The target is a Cupin 2 conserved barrel domain-containing protein from Pseudomonadota.

Target sequence: MLKEEFFAGLEADDFAPAVSIERPVGYAMGEHQHDFDARALIIAGQITLQVAGIATTYSVGDVFRLAAGTPHHESAGPDGVTFLSGRRTQAV

Starting nanobody, numbered sequentially along the chain: EVQLLESGGGEVQPGGSLRLSCAASGFTFSSNRMSWYRQAPGKQREWVSTISKRDRAYYAESVKGRFTISRDNAKNTLYLQMSSLRAEDTAVYYCAKKKSPGSVQDDRKYFYWGQGTLVTVKP

Predicted structure:
């Protein structure tokens, strides 16, 4: 997916503007969850997300989504990862 | 079941105009963002335009100012008005609707597609 399409989709679905996030080689985070919906476009390297025992690896050009409250593990690939991340907080 | 049916493609001279339609069924049309994509022979499918559930329109830079996305929620129909057509606009045009997400998904893999309608801009 190209950046312009990704940004249009974020705005169309009421996500905040994307921020760039960079994680180094060896980055890993144990099971956690967010109180926001996440949507991310991979622009360099790879990230692996594990949800409900299923691991999926995302590479350059891939987009992933995590609904608010989804438990997951995450880890950077052998060259780290850089991704553009949009967040959407549900109303209280 | 979700169904998307494109129509309105054809042959046109450079600088000409066409209006594409996409008849949609199997979901609440007004509550979903809708998109147009296109694929030229030997190329990857590329994004053309998106309309939000609040009717805000977004365009790829290559078509901005020449194409207009719109929809009629009473008729469950998505439109693409194309003007000032160029040879590089020759492609099969696809209507697209995003699938409902699970807990984690690859956003590119979760679209319903129509069969496509061919637009040919003659030299």
């Amino acid at each position: 997916m190209l950046k312009e399409e990704f940004f249009a989709g974020l705005e169309a679905d009421d996500f905040a503007p994307a921020v760039s996030i960079e994680r180094p080689v060896g980055y890993a985070m144990g099971e956690h969850q967010h109180d926001f919906d996440a949507r991310a476009l991979i622009i360099a390297g790879q990230i692996t997300l594990q949800v409900a025992g299923i691991a999926t690896t995302y590479s350059v050009g891939d987009v992933f989504r995590l609904a608010a409250g989804t438990p997951h593990h995450e880890s950077a690939g052998p060259d780290g990862v850089t991704f553009l991340s949009g967040r959407r907080t549900q109303a209280v | 079941e979700v169904q998307l049916l494109e129509s309105g493609g054809g042959e046109v001279q450079p600088g000409g105009s066409l209006r594409l339609s996409c008849a949609a069924s199997g979901f609440t049309f007004s509550s979903n963002r809708m998109s147009w994509y296109r694929q030229a022979p030997g190329k990857q499918r590329e994004w053309v335009s998106t309309i939000s559930k609040r009717d805000r329109a977004y365009y790829a830079e290559s078509v901005k100012g020449r194409f207009t996305i719109s929809r009629d929620n009473a008729k469950n129909t998505l439109y693409l008005q194309m003007s000032s057509l160029r040879a590089e606009d020759t492609a099969v045009y696809y209507c697209a609707k995003k699938k409902s997400p699970g807990s984690v998904q690859d956003d590119r893999k979760y679209f319903y597609w129509g069969q496509g309608t061919l637009v040919t801009v003659k030299p």

All structures and outcomes described here are computed predictions, plausible but not verified by measurement.

The first candidate carries S52P/R54K/K98G. In the starting binder, S52 rests on target A12, R54 pairs with target D14, and K98 lies against target R65, near the similarly charged R39. The combination is computed to be strongly unfavorable. No reliable binding arrangement emerges, so contacts cannot show which mutation is responsible.

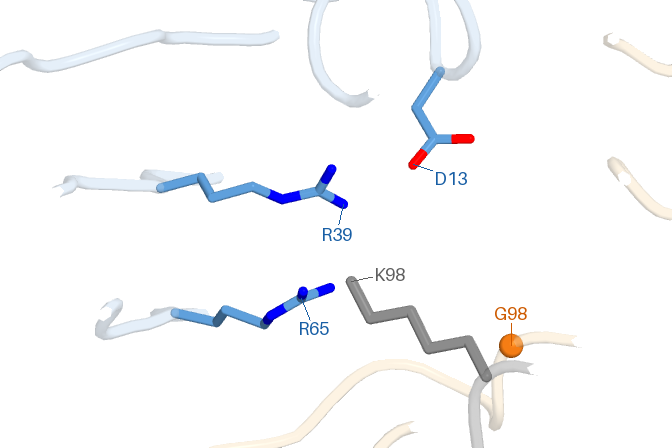
K98G, with the old side chain in gray, the new residue in orange and target D13, R39 and R65 in blue. Each close-up shows one of several predicted models, with close polar atoms joined by dashes; the text counts only contacts that most of the models share.

R56K/K98W/Q105W also begins from the starting design. Besides replacing K98, it alters R56, which forms a salt bridge with target E11, and Q105, whose backbone bonds to that of target R65. This candidate is computed to be favorable and becomes the best design so far. K56 keeps the salt bridge, W98 lies against target M1, R39 and R65, and W105 only grazes target T56. Removing a positive charge beside the arginines may help, although no mutation is isolated.

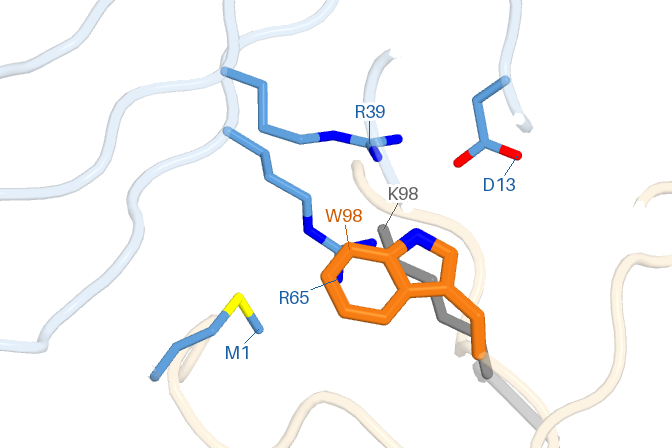
K98W beside target M1, D13, R39 and R65.

W98K/V104L returns that tryptophan to lysine and enlarges V104, a CDR3 residue that now lacks a stable contact. The pair is computed to be favorable and is carried forward. The binder shifts, and L104 nestles among target F15, R65, L66 and A67 while its backbone bonds to R39. Binder K98 and K53 form salt bridges with target D13 and D14, respectively. Leucine burial and better charge pairing may both contribute.

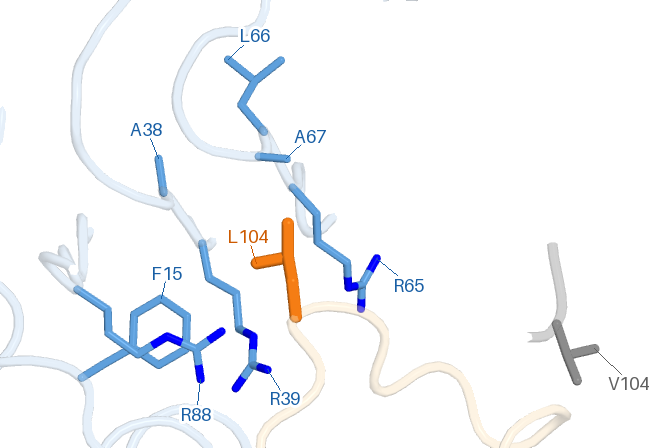
V104L among target F15, R39, R65, L66 and A67, with the old binder superimposed on the new pose.

G102N/L104H replaces this leucine along with G102, whose backbone bonds to target R88. The effect is computed to be strongly unfavorable. In an altered pose, N102 merely brushes target A67, and H104 target R65. A polar ring probably suits the leucine's largely nonpolar site poorly, and the loop may need glycine's flexibility.

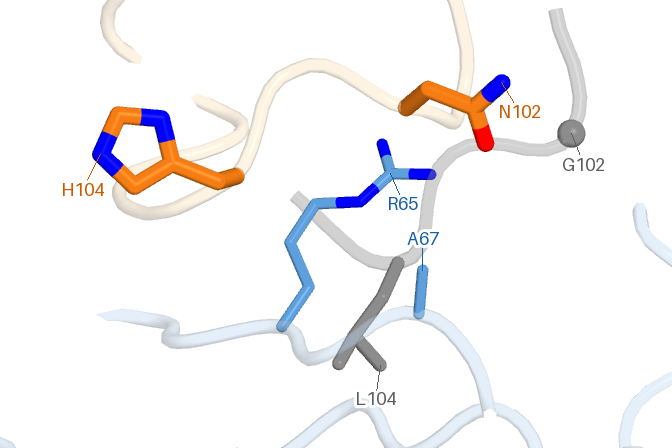
L104H and G102N near target R65 and A67.

In R54H/L104E, the same leucine changes together with R54, which now pairs with target E11 and D14. This too is computed to be highly unfavorable. The binder moves, H54 offers just a hydrogen bond to target D14, and E104 finds no lasting partner. Lost salt bridges and the cost of burying a carboxylate are plausible causes.

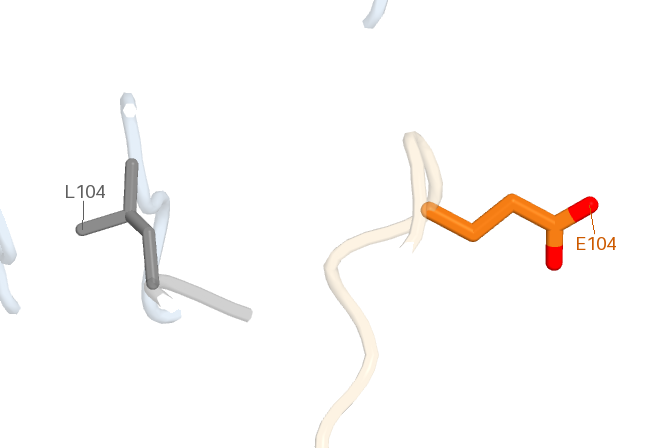
L104E, with no target residue close enough to be drawn.

S52Y/Y58K/G102Q alters the serine on target A12, the tyrosine on target A8 and E11, and the glycine bonded to target R88. Together, the mutations are computed to be markedly unfavorable. The binder cannot be placed with confidence, so crowding at position 52 and loss of aromatic packing at 58 remain conjectures.

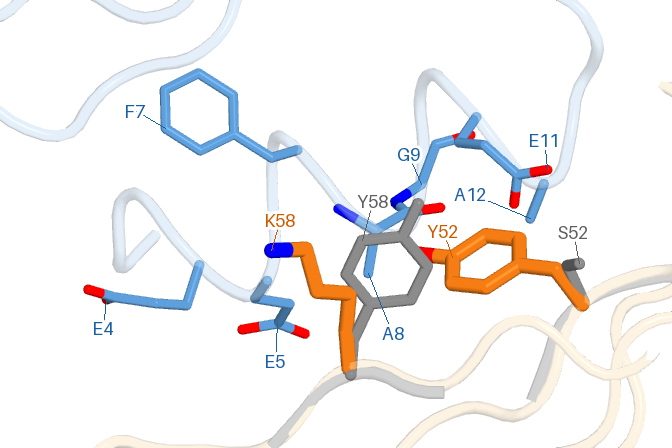
S52Y and Y58K overlaid on the earlier pose, near target A8, E11 and A12.

The single mutation S103Y changes a CDR3 serine whose backbone bonds to target R39. It is computed to be strongly unfavorable. Y103 instead meets target V51 in a shifted pose, and binder R54 loses its bonds to target E11. The ring seems too bulky for the previous loop arrangement.

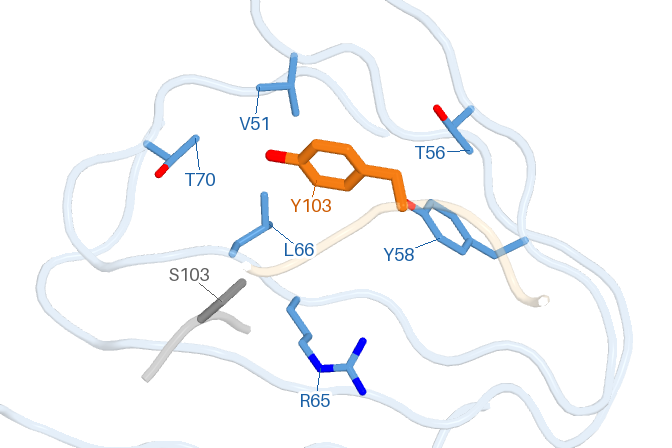
S103Y with target V51, T56, R65 and L66.

G102S/S103D replaces the neighbors whose backbones bond to target R88 and R39. A large unfavorable effect is computed. The pose changes, and neither new residue holds a contact. Side chains influence which conformations a loop can adopt, which may explain why even backbone bonds are lost.

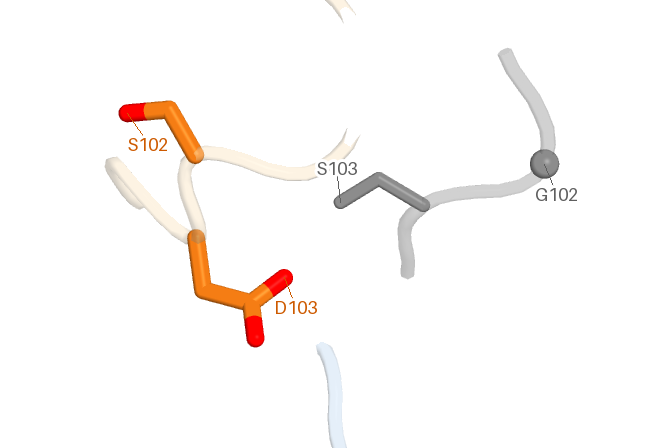
S103D and G102S, with no target residue within drawing range.

Y58I/W105E exchanges two aromatic residues, Y58 on target A8 and E11 and W105, which now leans on target R65. The candidate is computed to be very unfavorable. It yields no dependable complex, perhaps because one or both rings supply packing that the replacements cannot.

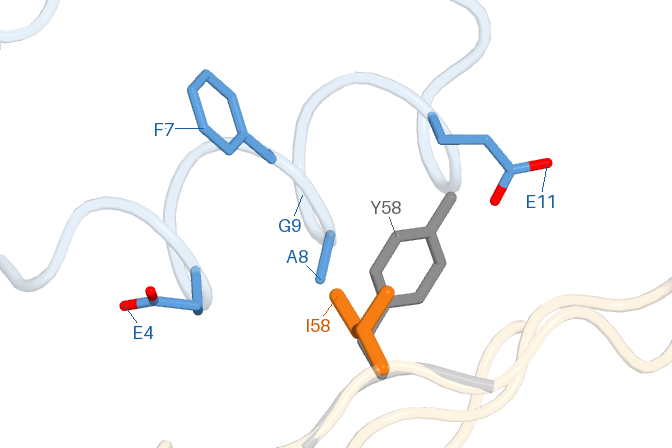
Y58I overlaid on the earlier pose, near target F7, A8 and E11.

T50F/D106W enlarges T50, which scarcely reaches target A8, and replaces D106, which forms salt bridges with target R39 and R65. These mutations are computed to be strongly unfavorable. F50 contacts target A8, G9 and A12, and W106 meets target V63, but the binder moves and its K53 parts from target D14. The added nonpolar contact apparently cannot repay the lost charge pairs.

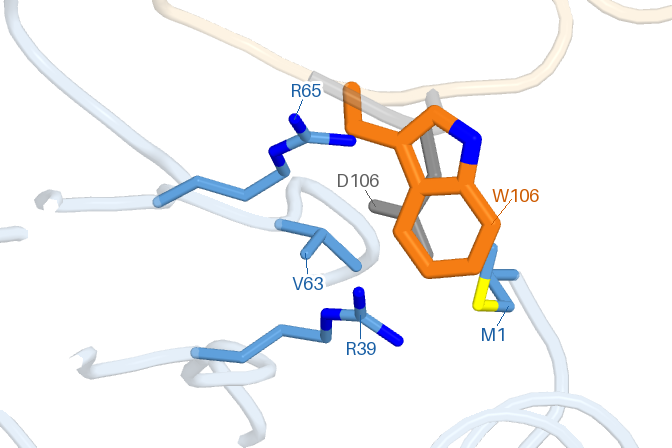
D106W with target M1, R39, V63 and R65.

K53H/Y58R/D106Q changes that aspartate again, with the lysine paired to target D14 and the tyrosine on target A8 and E11. The outcome is computed to be highly unfavorable. No trustworthy pose results, possibly because both CDR2 and CDR3 give up complementary charges.

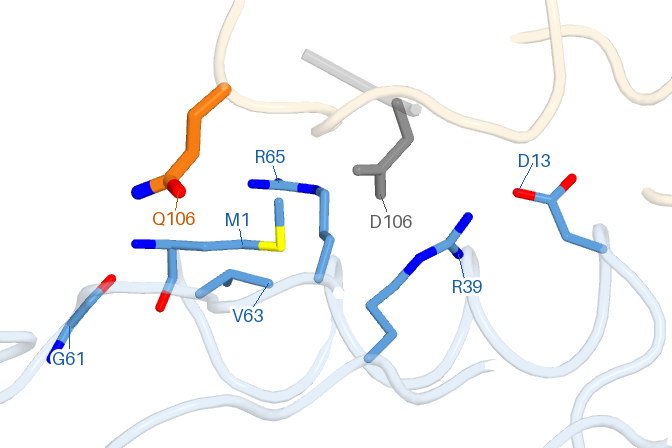
D106Q overlaid on the earlier pose, near target D13, R39 and R65.

S103R/D107Q replaces the serine bonded to target R39 and an aspartate paired with target R65. It is computed to be markedly unfavorable. Both positions disengage as the binder shifts. Making the loop more positive probably works against it beside these target arginines.

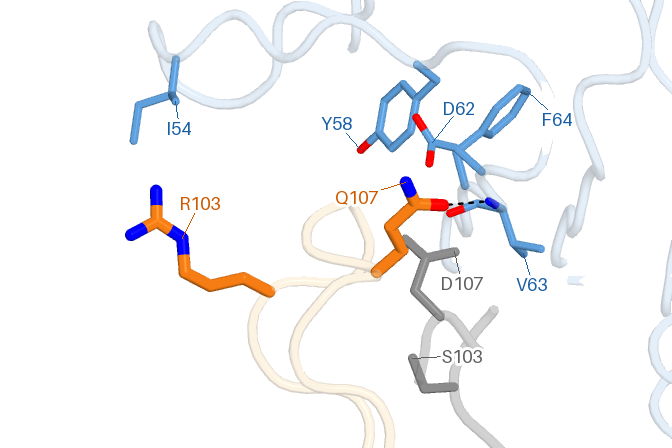
D107Q and S103R with target D62, V63 and F64.

S52T adds a methyl group to the CDR2 serine resting on target A12. The mutation is computed to be favorable and joins the best design so far. T52 touches target E11 as well as A12, suggesting that this modest enlargement fills space against the helix without displacing the binder.

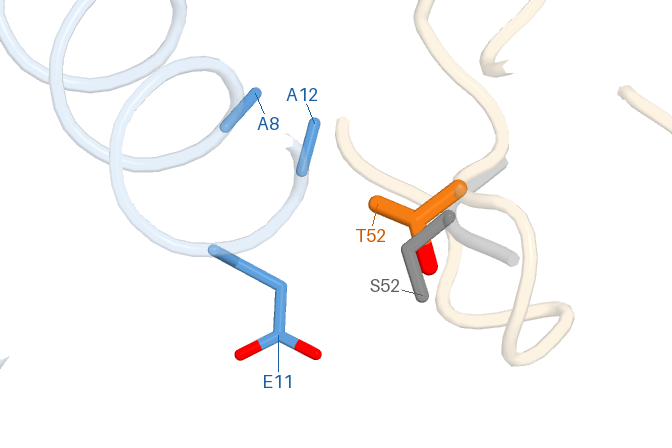
S52T beside target A8, E11 and A12.

R33L replaces a CDR1 arginine that lies on target A12 and pairs with D13, though close to the target's positive R39. On its own, it is computed to be strongly unfavorable. The complex is no longer confidently predicted, implying that the salt bridge outweighs any repulsion.

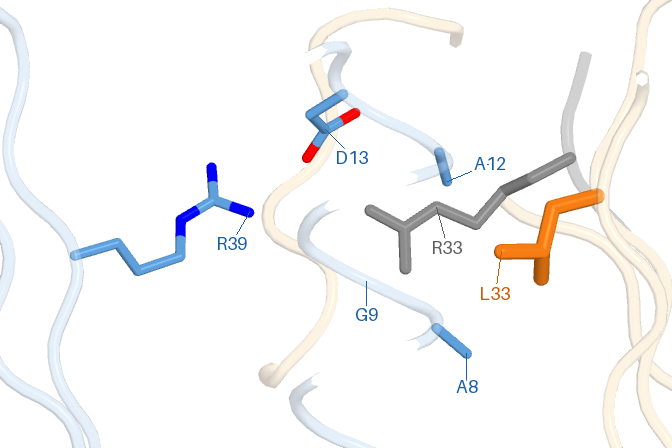
R33L with target A12, D13 and R39.

R54K/L104F alters the arginine bonded to target E11 and D14 and the leucine seated among target F15, R65, L66 and A67. Although chemically conservative, the pair is computed to be very unfavorable. K54 makes no persistent contact, while F104 keeps most of the leucine's neighbors but trades target F15 for D37. Arginine's reach, leucine's shape or both may matter.

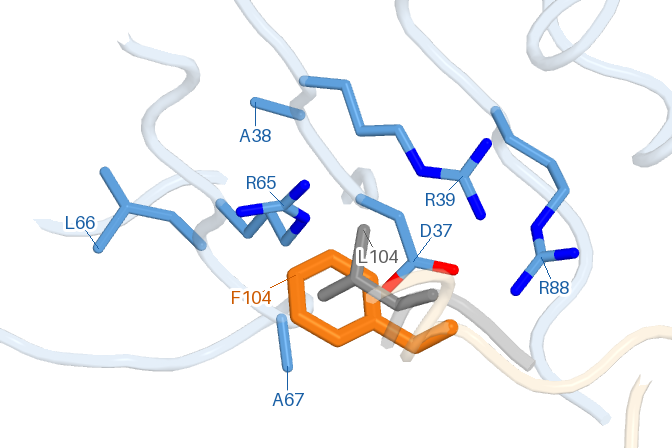
L104F among target D37, R39, R65, L66 and A67.

R33Y puts an aromatic ring in place of the arginine that engages target A12 and D13. Its effect is computed to be highly unfavorable. As with leucine, the binder has no convincing placement, which again points to a need for the positive charge.

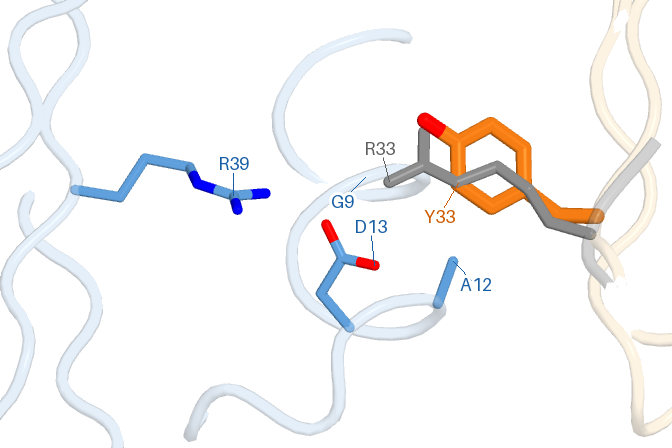
R33Y near target G9, A12, D13 and R39.

R33S/R54W replaces both the arginine paired with target D13 and the one paired with target E11 and D14. This candidate is computed to be strongly unfavorable. S33 hardly reaches target A12, W54 hydrogen-bonds to target D14, and CDR3 loses the backbone bonds of G102 and S103. Removing the salt bridges may therefore loosen other parts of the interface.

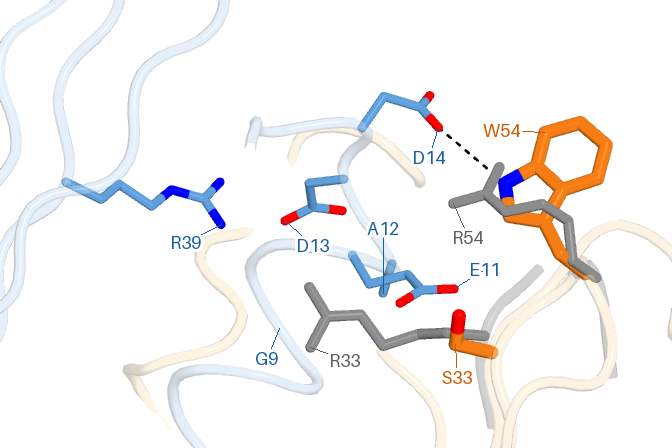
R54W and R33S with target E11, A12, D13 and D14.

The best design overall carries S52T/R56K/V104L/Q105W and is computed to be far more favorable than the start, with a confidently predicted interface.

Final sequence: EVQLLESGGGEVQPGGSLRLSCAASGFTFSSNRMSWYRQAPGKQREWVSTITKRDKAYYAESVKGRFTISRDNAKNTLYLQMSSLRAEDTAVYYCAKKKSPGSLWDDRKYFYWGQGTLVTVKP

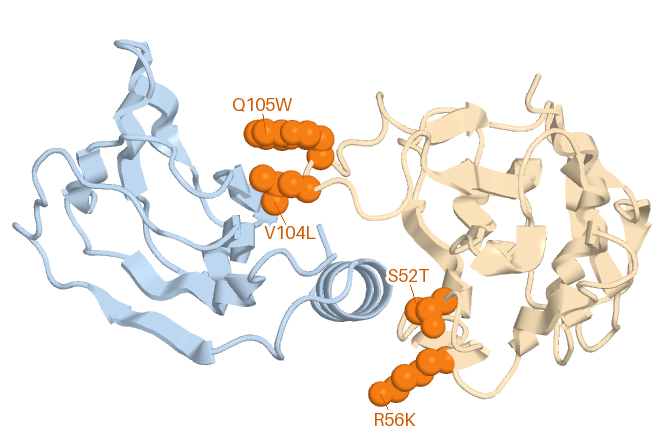
The final complex, with the target in pale blue, the binder in pale orange and side chains that differ from the start as orange spheres.

The predictions favor a binder that complements two oppositely charged regions of this target. The target's acidic E11, D13 and D14 call for positive side chains at binder positions 33, 53 and 54, with the clearest evidence for R33, and binder K98 also pairs there. The target's basic R39 and R65 are met by binder D106 and D107. In CDR3, leucine is preferred at 104, against target F15, L66 and A67, with small residues at 102 and 103 that let the backbone bond to the target. Binder T52 and Y58 fit against the target helix, framework Y37 and W47 contact target E5, and W105 covers target R65.

The predictions disfavor neutralizing the paired charges at 33, 53, 54, 106 and 107, enlarging 102 or 103, placing polar or aromatic residues at 104, removing the rings at 58 and 105, or adding rings at 50 and 52. Except at positions 33 and 103, these cautions rest on combined mutations and are correspondingly less certain.